Biochemist: The target is a YdhG-like domain-containing protein from Salinibacterium hongtaonis.

Target sequence: MAENPETVDDYIASFDAEVQAMLRRVQLAIHAGITEGGARDAPETISYGIVRVSINGRYGIYFGAWKKHIGMYPVPVFEGELEKEIAPYRSGKDSVNFVYGLPLPESLITKAAAEITRRTLAR

Starting minibinder: QSYEELLEEKMDEKMKEKTKKMAEKLGEPFDEENWKDMLLKSFTQDQAEEVIPEVFSNYDEILEEAEEEAKEELKQ

Predicted starting complex, target first:
């Protein structure tokens, strides 16, 4: 267990190989969405003990690995088909979980991150 | 001080308060100076899994409040 990881790479490396692979897939899907949503820059840091992906240097999207799933935050309530697709993954208000051993929905993660990015840039 | 700096300060204040309430709920002492790192240092992984979703709950409302406060402070 990395008690105080200095980098996102150190954080991800502290987990088992299968969890590392899932974290990298989530990471890539989020970055693809941030780019699709129109951000020029998406720096990563460790914040609240998990990965923060900023959106043009502002508050962005967080994700991290837990005992049984990867969590992603915040995921606001969307509208229409996107919310229908996200709903099975919701774990609380503004949060989603991706349970280990189930298919990871990379394109859905990318769509969610793009919408979050568009909203962030409009503010 | 820029709007972006003020906004981050206001968001941090709100996230700090939610983290403090969760620490109290879990019976953990709250670290005012290092509150952002509590999830690595003070909370167990099971506790952190409970705290994080709560800290981010109602995010849009909290962000709107922080934005209003930052704009108001910038006028002064």
């Amino acid at each position: 267990m990395a008690e105080n990881p200095e980098t996102v790479d150190d954080y991800i490396a502290s987990f088992d190989a299968e969890v590392q692979a899932m974290l990298r897939r989530v990471q890539l899907a989020i970055h693809a969405g941030i780019t699709e949503g129109g951000a020029r820059d998406a720096p990563e840091t460790i914040s609240y003990g998990i990965v923060r992906v900023s959106i043009n240097g502002r508050y962005g999207i967080y994700f991290g690995a837990w005992k049984k799933h990867i969590g992603m935050y915040p995921v606001p309530v969307f509208e229409g088909e996107l919310e229908k697709e996200i709903a099975p993954y919701r774990s609380g208000k503004d949060s989603v979980n991706f349970v280990y051993g189930l298919p990871l929905p990379e394109s859905l993660i990318t769509k969610a991150a793009a919408e979050i990015t568009r909203r962030t840039l409009a503010r | 001080q820029s709007y972006e700096e003020l906004l981050e300060e206001k968001m941090d204040e709100k996230m700090k308060e939610k983290t403090k309430k969760m620490a109290e709920k879990l019976g953990e002492p709250f670290d005012e100076e290092n509150w952002k790192d509590m999830l690595l240092k003070s909370f167990t992984q099971d506790q952190a899994e409970e705290v994080i979703p709560e800290v981010f709950s109602n995010y849009d409302e909290i962000l709107e409040e922080a934005e209003e406060e930052a704009k108001e402070e910038l006028k002064q």

Structural biologist: Every structure and binding verdict here comes from computation, not measurement.

Biochemist: What do L63M, E64H and E67R do in the binder's third helix?

Structural biologist: L63 and E67 lie against target R123, E67 forming a salt bridge, while E64 only grazes it. The step is computed to be favorable, and this variant becomes the template. M63 and H64 make no lasting contact, and R67 sits near the like charges of target R58 and R123, which hardly explains a gain. The benefit may arise elsewhere: binder D60 now pairs with target R119, and binder T19 hydrogen-bonds to target Y48.

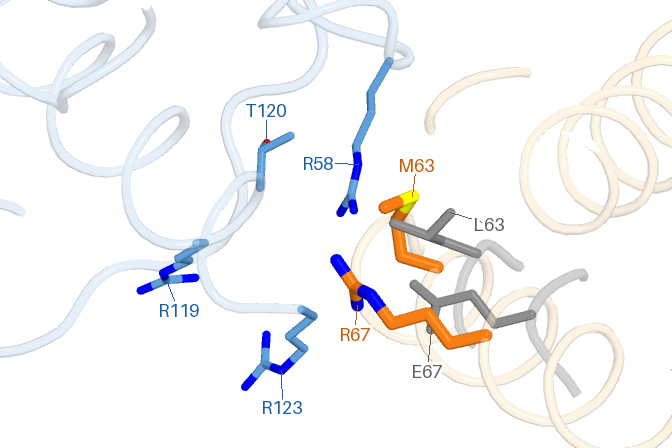
E67R and L63M near target R119 and R123, with old side chains gray, new ones orange and target residues blue. In every panel, a dashed line is a polar contact in that particular model; the text counts only contacts that most of the models share.

Biochemist: How about E8F, M38P and N58G?

Structural biologist: In the first helix, E8 pairs with target R52. Of the loop residues, M38 has no regular partner and N58 hydrogen-bonds to target K93 and D94. The variant scores below the template. F8 rests on target G57 and R58, P38 finds no partner, and G58 keeps only the backbone bond to D94. Glycine may loosen that loop, though its effect isn't isolated.

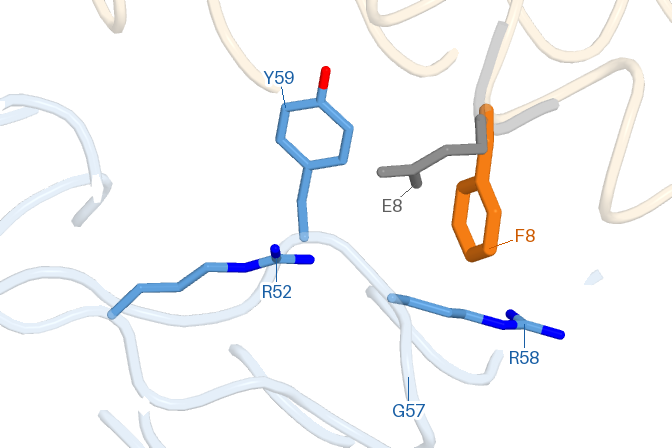
E8F beside target R52, G57, R58 and Y59.

Biochemist: And D12E, H64D and R67E?

Structural biologist: D12, in the first helix, packs against target Y59 and hydrogen-bonds to it. H64 is free, and R67 lies on target R123. Together the mutations are expected to hurt. D64 and E67 both form salt bridges with R123, but E12 scarcely reaches the tyrosine. Aspartate's shorter reach may matter more than the added charge pairs.

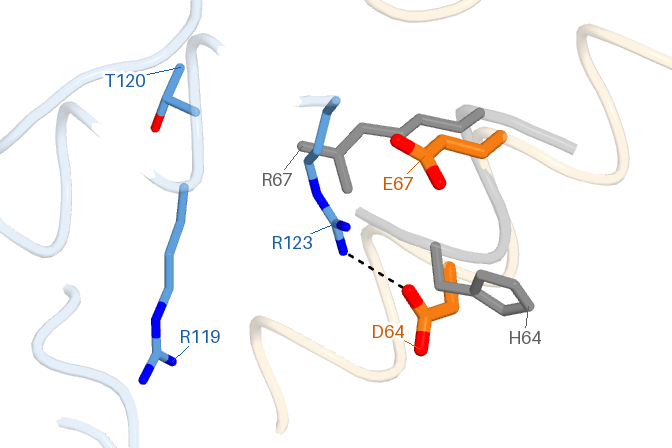
R67E and H64D near target R119, T120 and R123.

Biochemist: What happens with E4D, M11F and E49G?

Structural biologist: In the first helix, E4 pairs with target R58 and M11 leans on target Y59. In the second, E49 lies on target W66 and hydrogen-bonds to target H69. This is a much poorer predicted binder than the template. D4 and F11 keep their partners, but G49 loses H69 and nearly all contact with W66, and binder D12 and M15 leave the tyrosine. Glycine probably costs both packing and helix stability.

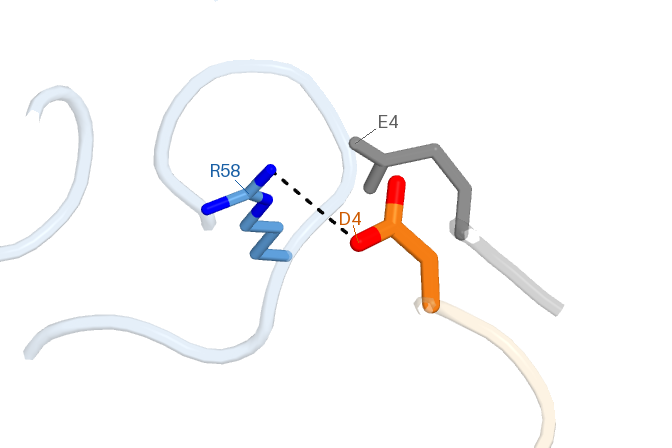
E4D beside target R58.

Biochemist: What about L7V, L40F and F56A?

Structural biologist: L7, in the first helix, touches target R58, and loop residue L40 touches target N4 and G49. F56, in the second helix, nestles among target Y48, Y62, Y73 and P74. The variant is expected to be a weaker binder. The pose shifts, V7 moves to target Y59, and F40 keeps the same neighbors. A56 gains a backbone bond to that tyrosine but loses Y48 and P74, so it likely underfills the aromatic pocket.

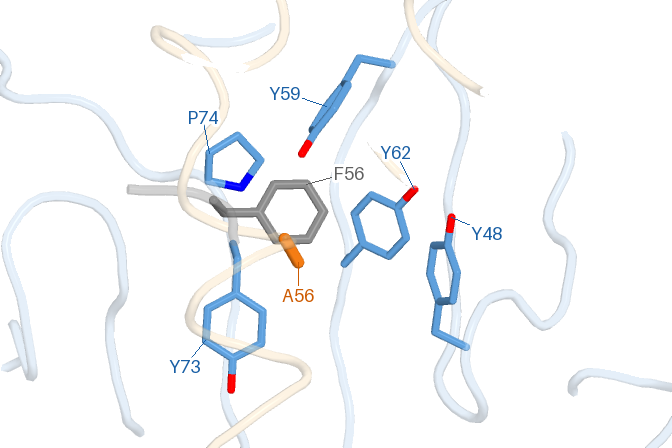
F56A among target Y48, Y59, Y62, Y73 and P74.

Biochemist: Suppose the mutations are L39K, A48W and E49Y.

Structural biologist: Loop residue L39 rests on target Y48. In the second helix, A48 and E49 meet target W66, with E49 also bonded to target H69. The result scores far below the template. The new residues keep those partners, and K39 adds a bond to the backbone of Y48. However, the pose shifts, breaking binder E4's salt bridge and D12's hold on target Y59. Adjacent large rings may crowd W66.

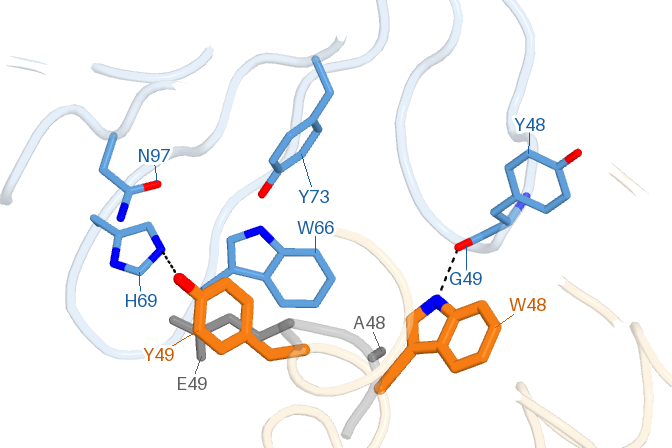
E49Y and A48W near target W66, H69 and Y73.

Biochemist: How do L40Y, Q45G and F56V fare?

Structural biologist: L40 touches target N4 and G49, Q45 in the second helix touches target M1, and F56 fills the tyrosine pocket. The step is computed to be unfavorable. Y40 spreads over more of the target and bonds to the backbone of its E3, but G45 loses contact and V56 gives up target Y48 and P74. Wider contact at the loop apparently cannot offset those losses.

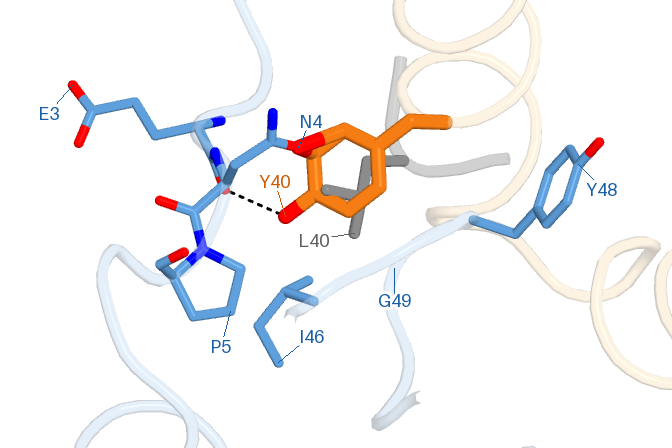
L40Y near target E3, N4, P5, Y48 and G49.

Biochemist: What of D12K, Q45I and V55Q?

Structural biologist: D12 holds target Y59, Q45 touches target M1, and V55 in the second helix packs against target Y48. This is expected to be a far weaker binder. Its placement is too uncertain to describe new contacts. Reversing a charge near the target's arginines, or putting a polar group at a hydrophobic contact, could be responsible.

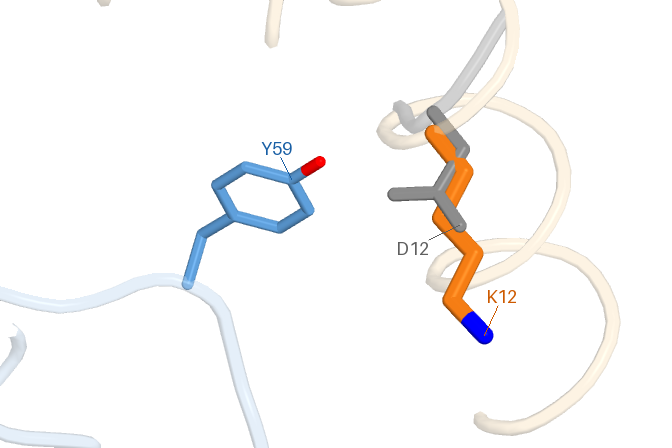
D12K beside target Y59, with the variant laid onto the template's pose.

Biochemist: And E49G with F56I and R67Q?

Structural biologist: E49 engages target W66 and H69, F56 occupies the pocket, and R67 lies on target R123. The combination is expected to hurt badly, and the pose shifts. Q67 stays on R123, but G49 hardly touches W66 and I56 no longer reaches target Y48. Trimming both second-helix side chains probably weakens the central grip.

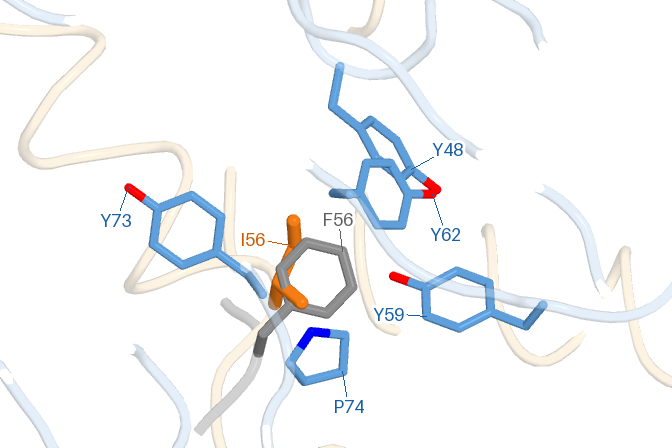
F56I among target Y48, Y62, Y73 and P74.

Biochemist: What comes of E49Y, N58W and D60N?

Structural biologist: E49 contacts target W66 and H69, N58 bonds to target K93 and D94, and D60 in the third helix pairs with target R119. The variant scores well below the template. Y49 keeps only packing on H69, W58 just brushes K93, and N60 trades the salt bridge for a hydrogen bond to D94. Binder D12 and M15 also leave target Y59. These scattered losses likely add up.

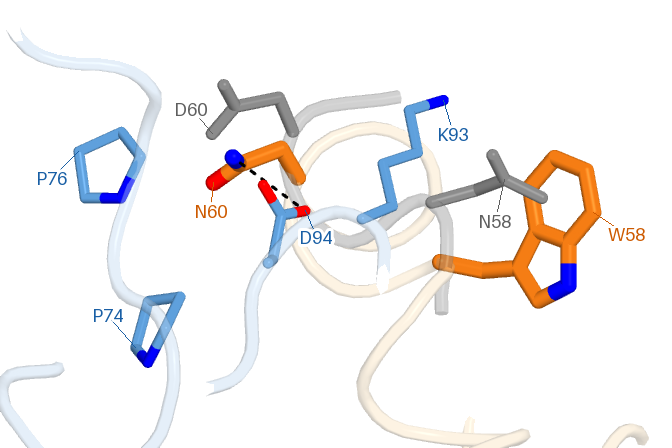
D60N and N58W near target K93 and D94, with the old binder laid onto the new pose.

Biochemist: How about M11E, Y59H and R67E?

Structural biologist: M11 leans on target Y59. The binder's own Y59, in the third helix, packs on target P74 and makes a backbone bond to target D94, while R67 lies on target R123. The outcome is a poorer predicted binder. H59 keeps those contacts, E67 pairs with R123, and E11 pairs with target R58 as binder E4 lets go of it. The contacts don't readily explain the drop.

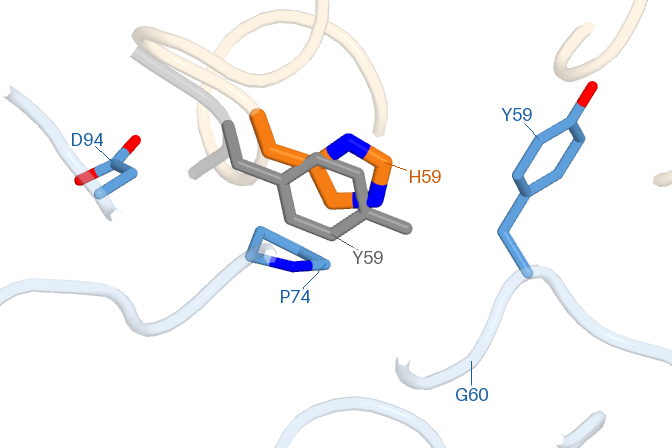
Binder Y59H near target Y59, P74 and D94.

Biochemist: What do E4D, D12E and A48P do?

Structural biologist: E4 pairs with target R58, D12 holds target Y59, and A48 sits against target W66. The step is computed to be strongly unfavorable. D4 switches to target R123, and E12 loses its partner. P48 still touches W66, but proline may distort the second helix, which would fit binder E49 losing its bond to target H69 and I52 leaving target I50.

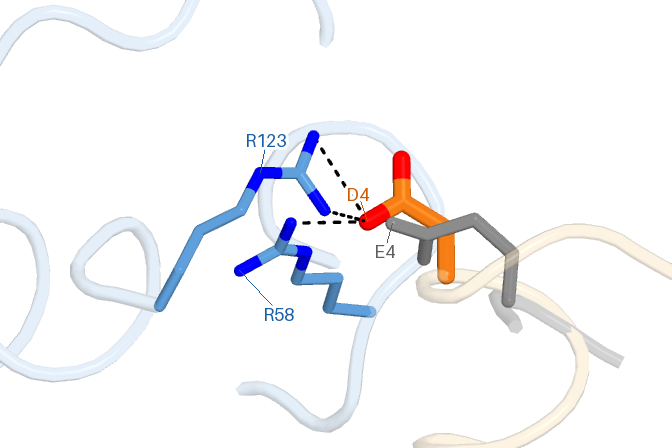
E4D with target R58 and R123.

Biochemist: And E8F and M38P together with M63E?

Structural biologist: E8 pairs with target R52, while M38 and M63 have no consistent partners. This variant scores above the template and replaces it. F8 lies against target R52 and Y59, P38 meets target I46, and E63 joins binder D60 in pairing with target R123. Added packing and charge pairing plausibly both contribute. E8F and M38P scored lower alongside N58G, so keeping N58, adding E63, or both make the difference.

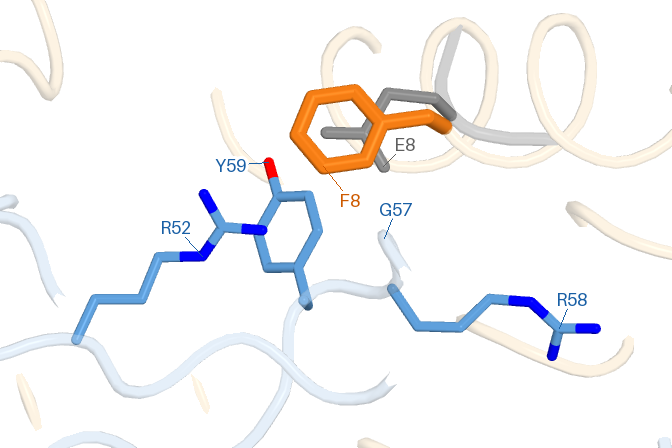
E8F next to target R52, R58 and Y59.

Biochemist: From that template, what about F8Y, L39E and N58Q?

Structural biologist: F8 covers target R52 and Y59, L39 now touches target N4, and N58 makes its backbone bond to target D94. The variant is expected to be a much weaker binder. E39 and Q58 keep those contacts, while Y8 swaps R52 for target R58. Binder L7 leaves that arginine, and binder K36 loses a backbone bond with target Y48. Making nonpolar side chains more polar may unsettle both patches.

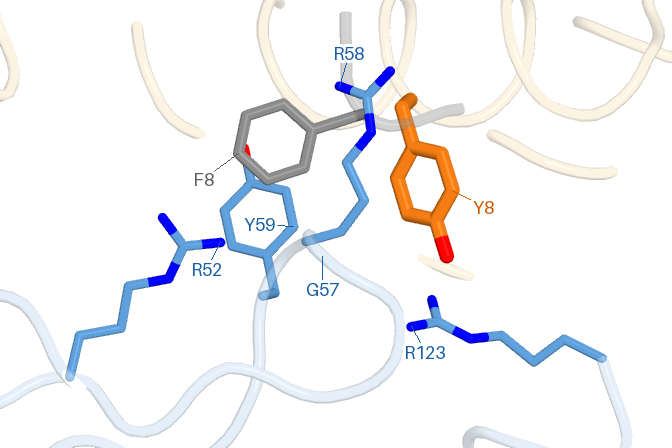
F8Y among target R52, R58, Y59 and R123.

Biochemist: How do P53M, Y59V and D60M compare?

Structural biologist: P53, in the second helix, rests on target Y73. Binder Y59 engages target P74 and D94, and D60 pairs with target R123. These mutations are expected to hurt. M53 moves to target S91, V59 loses the backbone bond to D94, and M60 merely packs against R123. Losing proline's fit against the ring and those polar links is a likely cause.

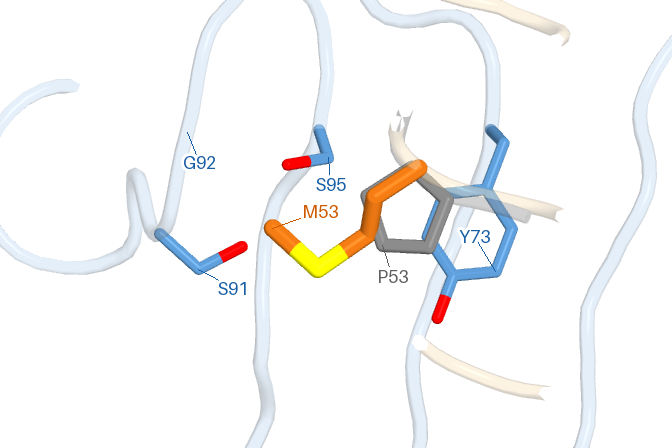
P53M near target Y73, S91, G92 and S95.

Biochemist: What happens with M11V, F56I and R67W?

Structural biologist: M11 touches target Y59, F56 sits in the pocket, and R67 lies on target R123. The result is a far poorer predicted binder. V11 keeps its partner, but W67 has none and I56 again misses target Y48. A branched aliphatic side chain seems unable to span the pocket as phenylalanine does.

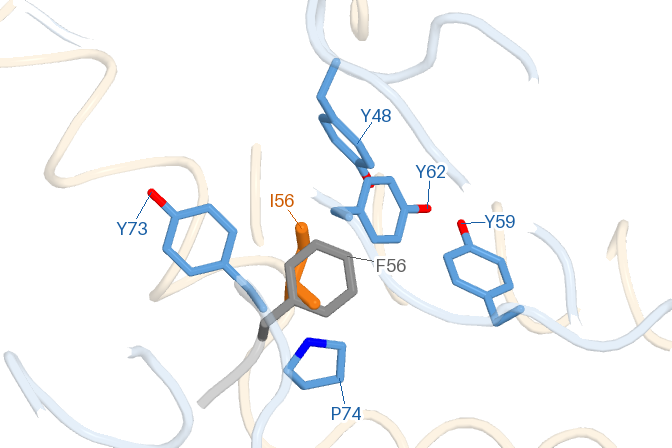
F56I beside target Y48, Y62, Y73 and P74.

Biochemist: And P53F, F56V and D60Q?

Structural biologist: P53 rests on target Y73, F56 packs among the tyrosines, and D60 pairs with target R123. The variant scores far below the template. F53 turns to target G92 and S95, V56 loses target Y48 and Y62, and Q60 makes only glancing contacts. Binder N58 also loses its bond to target D94. The new ring apparently lands too far from the pocket to replace the old one.

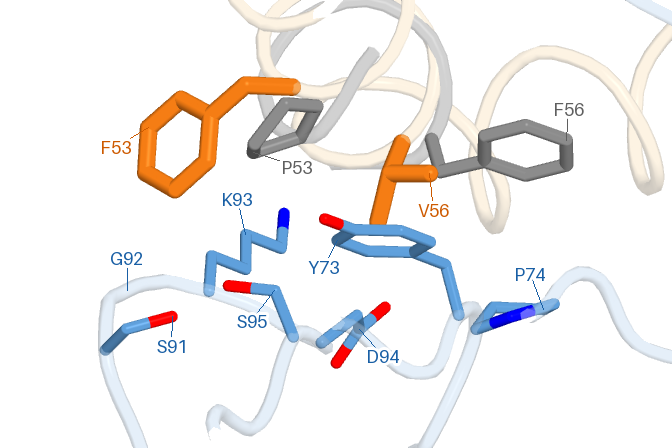
F56V and P53F near target Y73, P74, G92 and S95.

Biochemist: Which design is best overall?

Structural biologist: The template carrying E8F, M38P, L63E, E64H and E67R. It is a far better predicted binder than the start, with a confidently modelled interface.

Final sequence: QSYEELLFEKMDEKMKEKTKKMAEKLGEPFDEENWKDPLLKSFTQDQAEEVIPEVFSNYDEIEHEAREEAKEELKQ

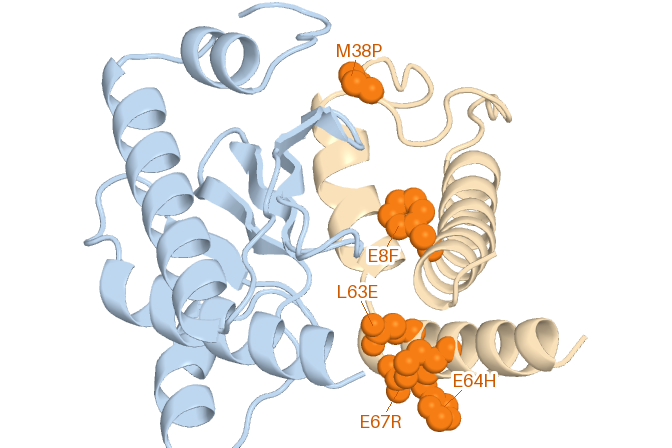
The final complex, with the target pale blue, the binder pale orange and side chains that differ from the start as orange spheres.

Biochemist: So what does this target want from a binder?

Structural biologist: Mutations came in groups, so individual preferences are inferences. The predictions favor a hydrophobic second helix against the target's aromatic face: phenylalanine at binder position 56 among target Y48, Y62, Y73 and P74, supported by binder I52, P53 and V55. Beside it, they favor a small residue at 48 against target W66 and glutamate at 49 for target H69.

Around target Y59, they favor binder F8, M11 and M15 for packing and the short D12 for a hydrogen bond. Binder N58 and Y59 hold target D94 through backbone bonds, and acids at 60 and 63 suit target R123, though extra salt bridges alone don't ensure a higher score.

The predictions argue against shrinking position 56, bulky residues at 48, 49, 53 or 58, glycine or a new proline in the second helix, and a longer or positive side chain at 12.